# Side-chain chemistry at a nanobody interface with a DUF3168 protein

The target was a DUF3168 domain-containing protein from Amycolatopsis.

Target sequence: MRFVVELGDLIARHLAAAGVGIYRADAGYAATETGIVFGGLPADPPRALALLLYPLTHDTDADAEYGLRIRFRSAGQDPRDLFDLVDGAFDALAGASEQQLGLGVHLVSRETSNPSGTDQNGRYVHTDTYRIRAHHPTRYRQ

Starting nanobody, numbered sequentially rather than by an antibody scheme: EVQLVESGGGLVQAGGSLRLSCVASGITFGDHHSAWYRQPPGNERDWVATIGKDETNYADSVKGRFTVSRDNAKNTLYLQMNSLEPEDTATYYCWDVEYDIWGQGTLVTVSS

Predicted complex (target, then binder):
């Protein structure tokens, strides 16, 4: 079961539908676009969100929690643009549930929001971590 | 400056135990999401365990044998590895999710 892959795809599509950025299967982005990608921040486009899902806890019957790290970068060195990107994602994600995301999601909440230095070109980076609680049934967890 | 340093790896016979340590400097683990990963020879890096504020989670292959913990007074993340199998042979890395930094790794070799 590729639950984490499906959850990541749903989150990226939700962010794109909310106007936070562009999500594309071919990963090609114009320099003027805000790219939604997985993993780490790419060299291009300059303005981007990089999503990473990781397991956080699996200690209840069928309920699991996942961490979602989002690294944000604005195109320039304007901190207001970076903050707008961060807030746009927060507005789209905080308090989201199955009605917004599907896939058994009970709740999405932001746990941390911190500046994270600069990338290799001196562009400011910001990192949020979210907790996602979801029903993820397995063979022994219904 | 900012770094994570793993230690405690080595050669151990199957069925044995090791405790790995990951000491942070320049940052504080605190309640950050942190994890252990491992990279078997010639393979990709695999998730082993995650520790959050008060929660832990484990890959199925290590559940019941490995325990992750954190001592904030020593700014150290631990991985206790019991009942080791040859399949556990790998370089083990610690990762701080929020700072997105990795240690250099510590090699664990489990012989039959």
């Amino acid at each position: 079961m590729r639950f984490v892959v499906e959850l990541g795809d749903l989150i990226a599509r939700h962010l794109a539908a909310a106007g936070v950025g562009i999500y594309r299967a071919d990963a090609g982005y114009a320099a003027t676009e805000t790219g939604i990608v997985f993993g780490g921040l790419p060299a291009d486009p300059p303005r981007a969100l990089a999503l990473l899902l990781y397991p956080l806890t699996h200690d209840t019957d069928a309920d699991a929690e996942y961490g979602l790290r989002i690294r944000f970068r604005s195109a320039g060195q304007d901190p207001r643009d970076l903050f707008d990107l961060v807030d746009g994602a927060f507005d789209a994600l905080a308090g989201a549930s199955e009605q917004q995301l599907g896939l058994g999601v009970h709740l999405v909440s932001r746990e941390t929001s911190n500046p994270s230095g600069t990338d290799q070109n001196g562009r400011y980076v910001h990192t949020d971590t979210y907790r996602i609680r979801a029903h993820h049934p397995t063979r022994y967890r219904q | 400056e900012v770094q994570l340093v793993e230690s405690g790896g080595g050669l151990v016979q199957a069925g044995g135990s090791l405790r790995l340590s990951c000491v942070a400097s320049g940052i504080t683990f605190g309640d950050h999401h942190s994890a252990w990963y491992r990279q078997p020879p010639g393979n990709e890096r695999d998730w082993v365990a995650t520790i959050g504020k008060d929660e832990t989670n484990y890959a199925d292959s290590v559940k019941g044998r490995f325990t992750v913990s954190r001592d904030n007074a020593k700014n150290t993340l631990y991985l206790q590895m019991n009942s080791l199998e040859p399949e556990d042979t790998a370089t083990y890395y610690c990762w701080d999710v929020e700072y997105d930094i990795w240690g250099q790794g510590t090699l664990v070799t489990v012989s039959s």

All interface structures were generated computationally, and the effects on binding were predicted from them, not measured.

## CDR loops against the target's strands

The first design carried T56P+E98L. Binder T56, in CDR2, only grazed target L56 and T57, while binder E98, in CDR3, hydrogen-bonded to target T112 and N114 and lay against T112 and T129. Predicted binding was reduced, so the starting nanobody remained the reference, the best design so far. The variant could not be placed reliably on the target. Leucine cannot make glutamate's side-chain hydrogen bonds and proline restricts the backbone, so either edit could have been responsible.

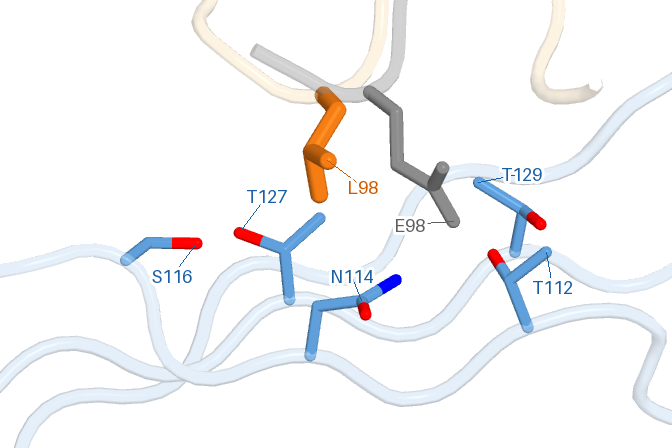
E98L is shown with target T112, N114, T127 and T129, with the old side chain in gray, the new one in orange and target residues in blue. Dashes in these pictures mark polar contacts in a single prediction; a bond that most other predictions lack is treated as absent in the text.

H32N+H33D changed neighbouring positions in CDR1. Binder H32 had no consistent contact, but H33 hydrogen-bonded to target Y54 and E111 and rested against Y54 and L56. The pair was expected to hurt and was dropped. No dependable binding geometry emerged. Aspartate would bring a negative charge near target E111, a plausible cause, although a contribution from H32N could not be excluded.

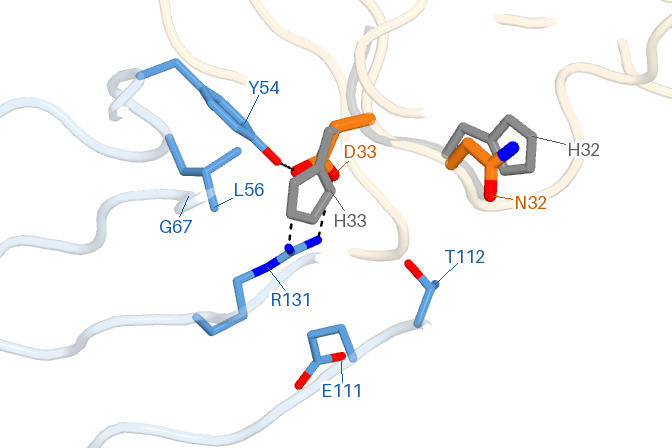
H32N+H33D is shown with target Y54, L56, E111 and R131.

E98S edited only the binder glutamate that hydrogen-bonded to target T112 and N114. The result was a predicted loss, with the nanobody's position left uncertain. Serine can form hydrogen bonds too, but it was probably too short to reach the same partners or cover the nearby threonines.

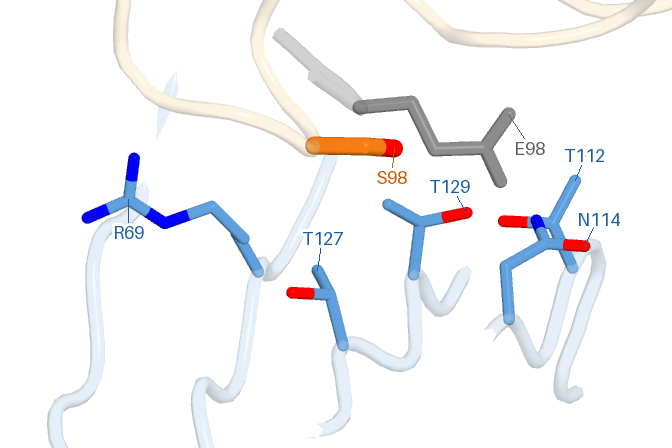
E98S is shown beside target R69, T112, N114 and T129.

T56I replaced the CDR2 threonine that brushed target L56 and T57. Predicted binding was essentially unchanged, and the reference stayed. Isoleucine made no persistent contact, which suggested that this side chain contributed little to the interface. Tolerance of isoleucine did not establish that the earlier proline had been harmless, since proline also constrains the backbone.

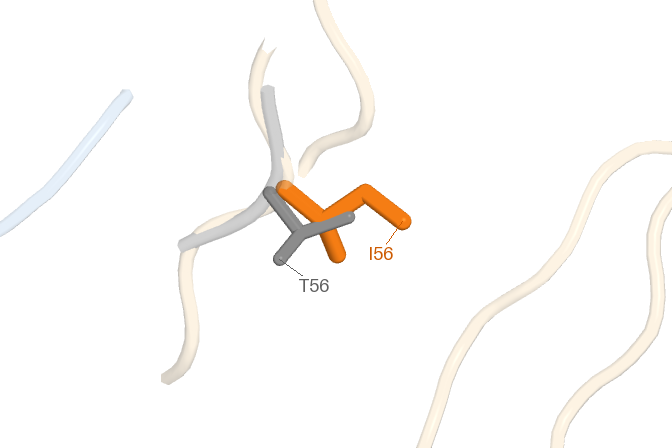
T56I is shown with the old binder laid onto the new pose and no target residue close enough to draw.

## Around target R69 and Y54

D100L put leucine in place of a CDR3 aspartate that sat against target R69 and formed a salt bridge with it. Predicted binding was reduced, and the edit was set aside. The modelled complex was too uncertain for its contacts to be read. Leucine branches much as aspartate does but carries no charge, so loss of the salt bridge was the likely cost.

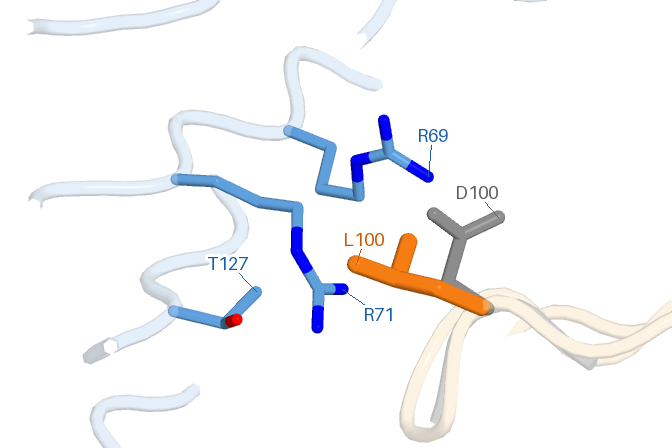
D100L is shown laid onto the earlier design's pose, with target R69, R71 and T127.

With H33F, the binder histidine that hydrogen-bonded to target Y54 and E111 became another aromatic residue. This design gave a predicted loss and had no well-defined placement. Phenylalanine offers a flat ring for packing but lacks histidine's ring nitrogens, so an aromatic surface alone appeared insufficient here.

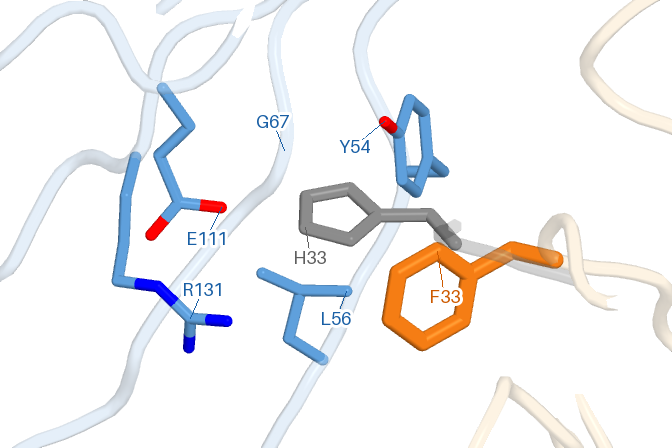
H33F is shown among target Y54, L56, E111 and R131.

H33T+D100W altered both the binder histidine facing target Y54, L56 and E111 and the aspartate paired with target R69. The combination was expected to hurt, and it yielded no trustworthy arrangement of the two chains. Threonine may have been too short to replace histidine, while tryptophan added bulk and removed a complementary charge. Their separate effects could not be resolved.

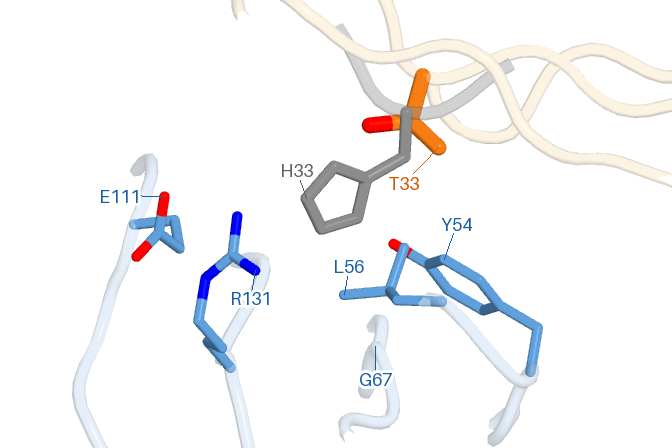
The H33T edit is shown with target Y54, L56, E111 and R131.

## Around target L52 and P55

W95Y exchanged the CDR3 tryptophan that leaned on target L52 for tyrosine. Relative to the reference, predicted binding was reduced. New contacts could not be assigned with confidence. Tyrosine's smaller ring and polar hydroxyl probably suited the nonpolar leucine less well than tryptophan's broad face.

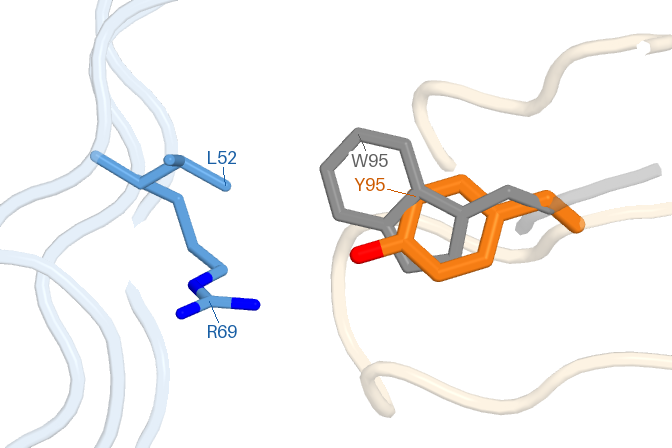
W95Y is shown next to target L52 and R69.

T50S removed a methyl group from a CDR2 threonine that hydrogen-bonded to the backbone of target P55 and nestled against L56. A predicted loss followed, and the binding mode was unresolved. Because serine retains the hydroxyl, the methyl group may have mattered, either by touching L56 or by holding the hydroxyl in a useful orientation.

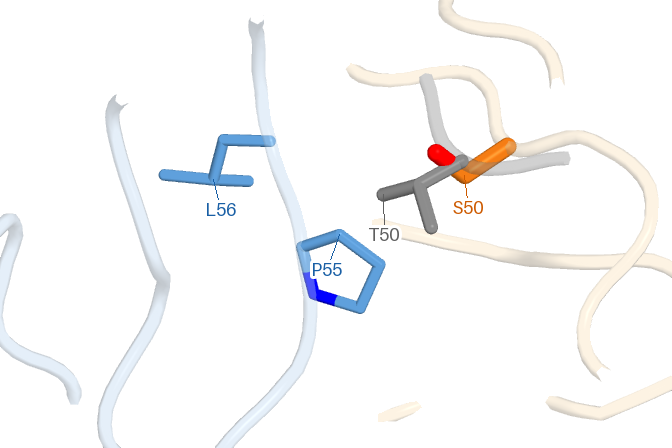
T50S is shown with target P55 and L56.

## CDR3 and the target's arginines

Y99D placed a negative charge where a binder tyrosine had made only glancing contact with target R71. Predicted binding stayed about level, and the edit was not kept. Aspartate likewise only skimmed R71 and formed no salt bridge. Elsewhere, binder N57 gained a backbone-to-backbone hydrogen bond with target L56, while binder E98 lost its hydrogen bond to target N114. These shifts may have offset each other.

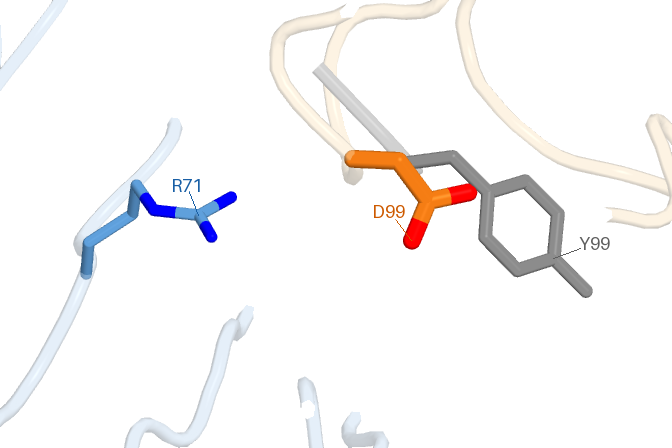
Y99D is shown beside target R71.

D100Q substituted a neutral amide for the binder aspartate that paired with target R69. The edit was expected to hurt, leaving the starting nanobody as the reference. No reliable complex was obtained. Glutamine can hydrogen-bond to arginine but cannot form a salt bridge. Together with the leucine design, this pointed to a need for negative charge, although glutamine's extra length might also have interfered.

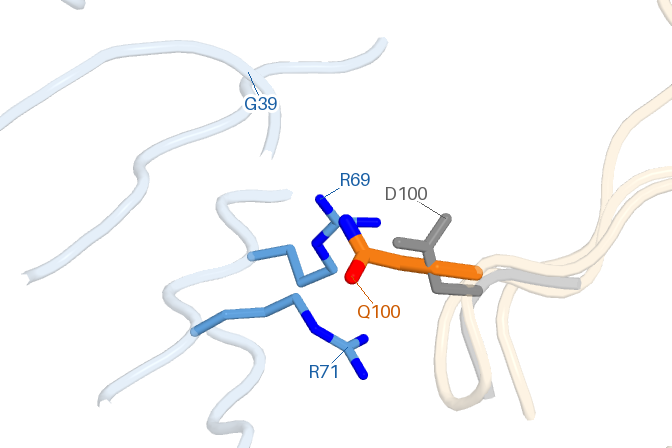
D100Q is shown laid onto the earlier design's pose, with target G39, R69 and R71.

## Around target L56 and E111

G52R introduced a long, positively charged side chain at a CDR2 glycine that had no regular contact with the target. Predicted binding improved, and this design became the reference. The arginine lay against target L56 and E111 and formed salt bridges with E65 and E111. It also came close to the like charge of target R131. Elsewhere, binder E55 lost its salt bridge with R131, and binder E98 gained packing against target T127. Reaching the acidic residues probably outweighed the electrostatic costs around R131.

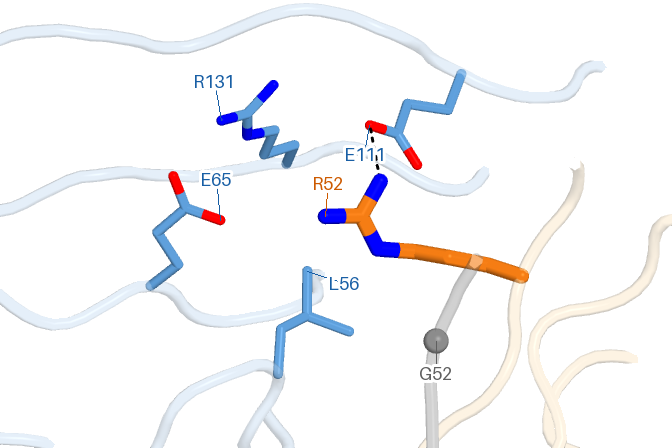
G52R is shown with target L56, E65, E111 and R131.

H33Y was made with G52R carried forward. In this reference, binder H33 hydrogen-bonded to target Y54 and E111 and pressed against Y54 and T129. The predicted loss was large, and histidine was retained. The variant had no credible placement from which to read contacts. Tyrosine can hydrogen-bond, but its hydroxyl sits farther out than histidine's nitrogens. Taken with the designs containing phenylalanine, aspartate and threonine, this suggested that the site suited a compact ring with polar atoms at histidine's reach.

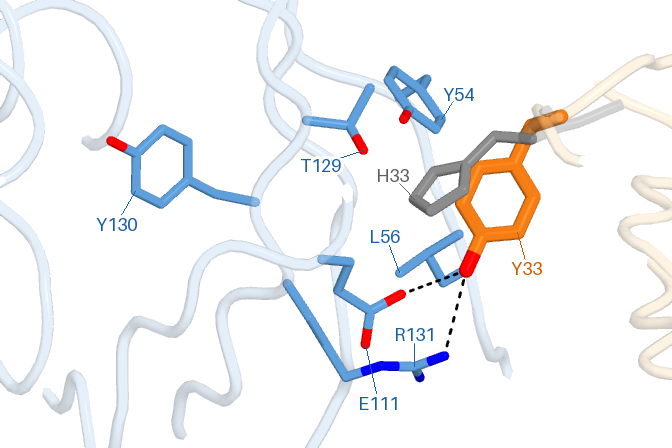
H33Y is shown among target Y54, L56, E111, T129 and R131.

## Beside target T57 and R71

N57G+Y99F combined edits in CDR2 and CDR3. Binder N57 had rested on target L56 and T57, while binder Y99 had lightly touched target R71 and S116. The predicted gain was large, and both edits joined G52R in the new reference. G57 only brushed L56 and T57, F99 remained in marginal contact with R71, and binder T50 gained packing against target L56. These contacts did not readily explain the size of the gain. Glycine might have let CDR2 settle more comfortably, but neither edit was tested alone, so neither could be given the credit.

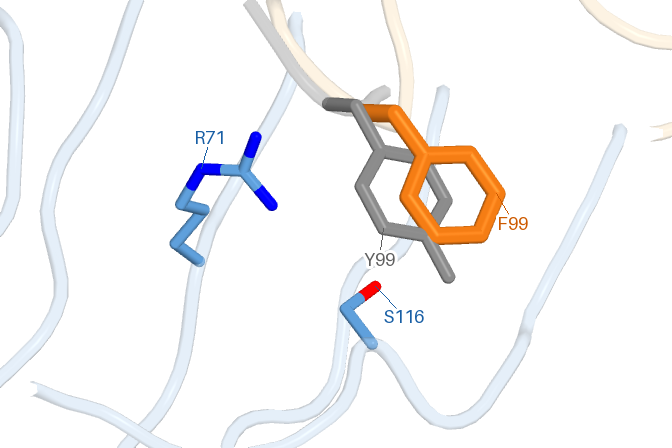
The Y99F edit is shown with target R71 and S116.

F99L turned the binder phenylalanine that grazed target R71 into leucine. Predicted binding was about the same, so the reference kept phenylalanine. Leucine touched R71 just as lightly, while binder E98 gained packing against target N114 and lost it against T129. An aromatic ring therefore seemed unnecessary at position 99, in keeping with the earlier tolerance of aspartate.

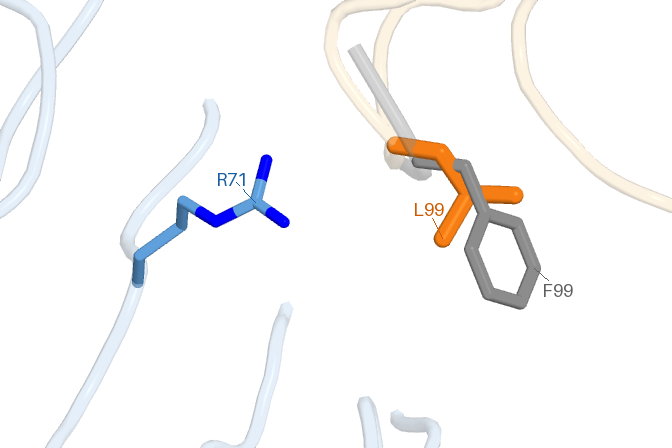
F99L is shown next to target R71.

## The interface as a whole

The best design overall was G52R+N57G+Y99F, with a large predicted gain over the starting nanobody and a confidently modelled interface.

Final sequence: EVQLVESGGGLVQAGGSLRLSCVASGITFGDHHSAWYRQPPGNERDWVATIRKDETGYADSVKGRFTVSRDNAKNTLYLQMNSLEPEDTATYYCWDVEFDIWGQGTLVTVSS

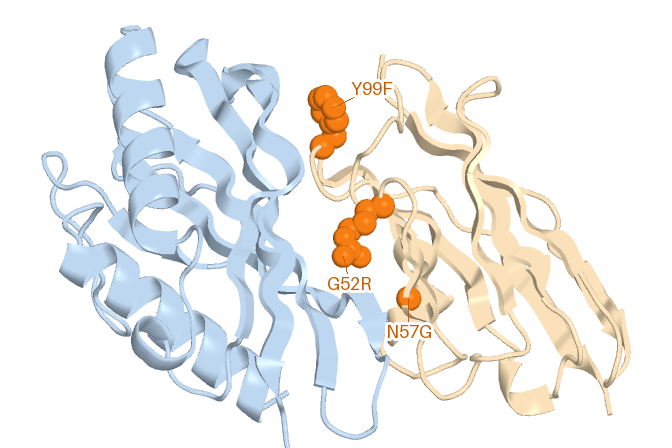
The final complex is shown with the target in pale blue, the binder in pale orange and the side chains that differ from the start as orange spheres.

The predictions favored a binder that matched the charged and polar groups along the target's strands. That meant histidine at binder position 33 for target Y54 and E111, arginine at 52 for target E65 and E111, and aspartate at 100 for target R69. At binder position 98 they favored glutamate, a side chain long and polar enough to reach target T112 and N114.

Packing came from binder W95 against target L52 and Y54, binder V97 against target Y54 and R69, and framework W47 against target P55, L56 and T57. Binder T50 supplied both a hydrogen bond to the backbone of target P55 and contact with L56. In the final model, the backbones of binder V97 and E98 also hydrogen-bonded to target R69 and R71, respectively, and framework K63 bonded to the backbone of target H58. W47, K63 and V97 were never edited, so their importance was inferred from contacts alone.

Glycine at binder position 57 was favored in combination with phenylalanine at 99, while positions 56 and 99 showed some room for variation. The predictions argued against replacing the binder's H33, especially with a larger aromatic ring, and against neutralizing D100, shortening E98, shrinking W95 or removing the methyl group of T50.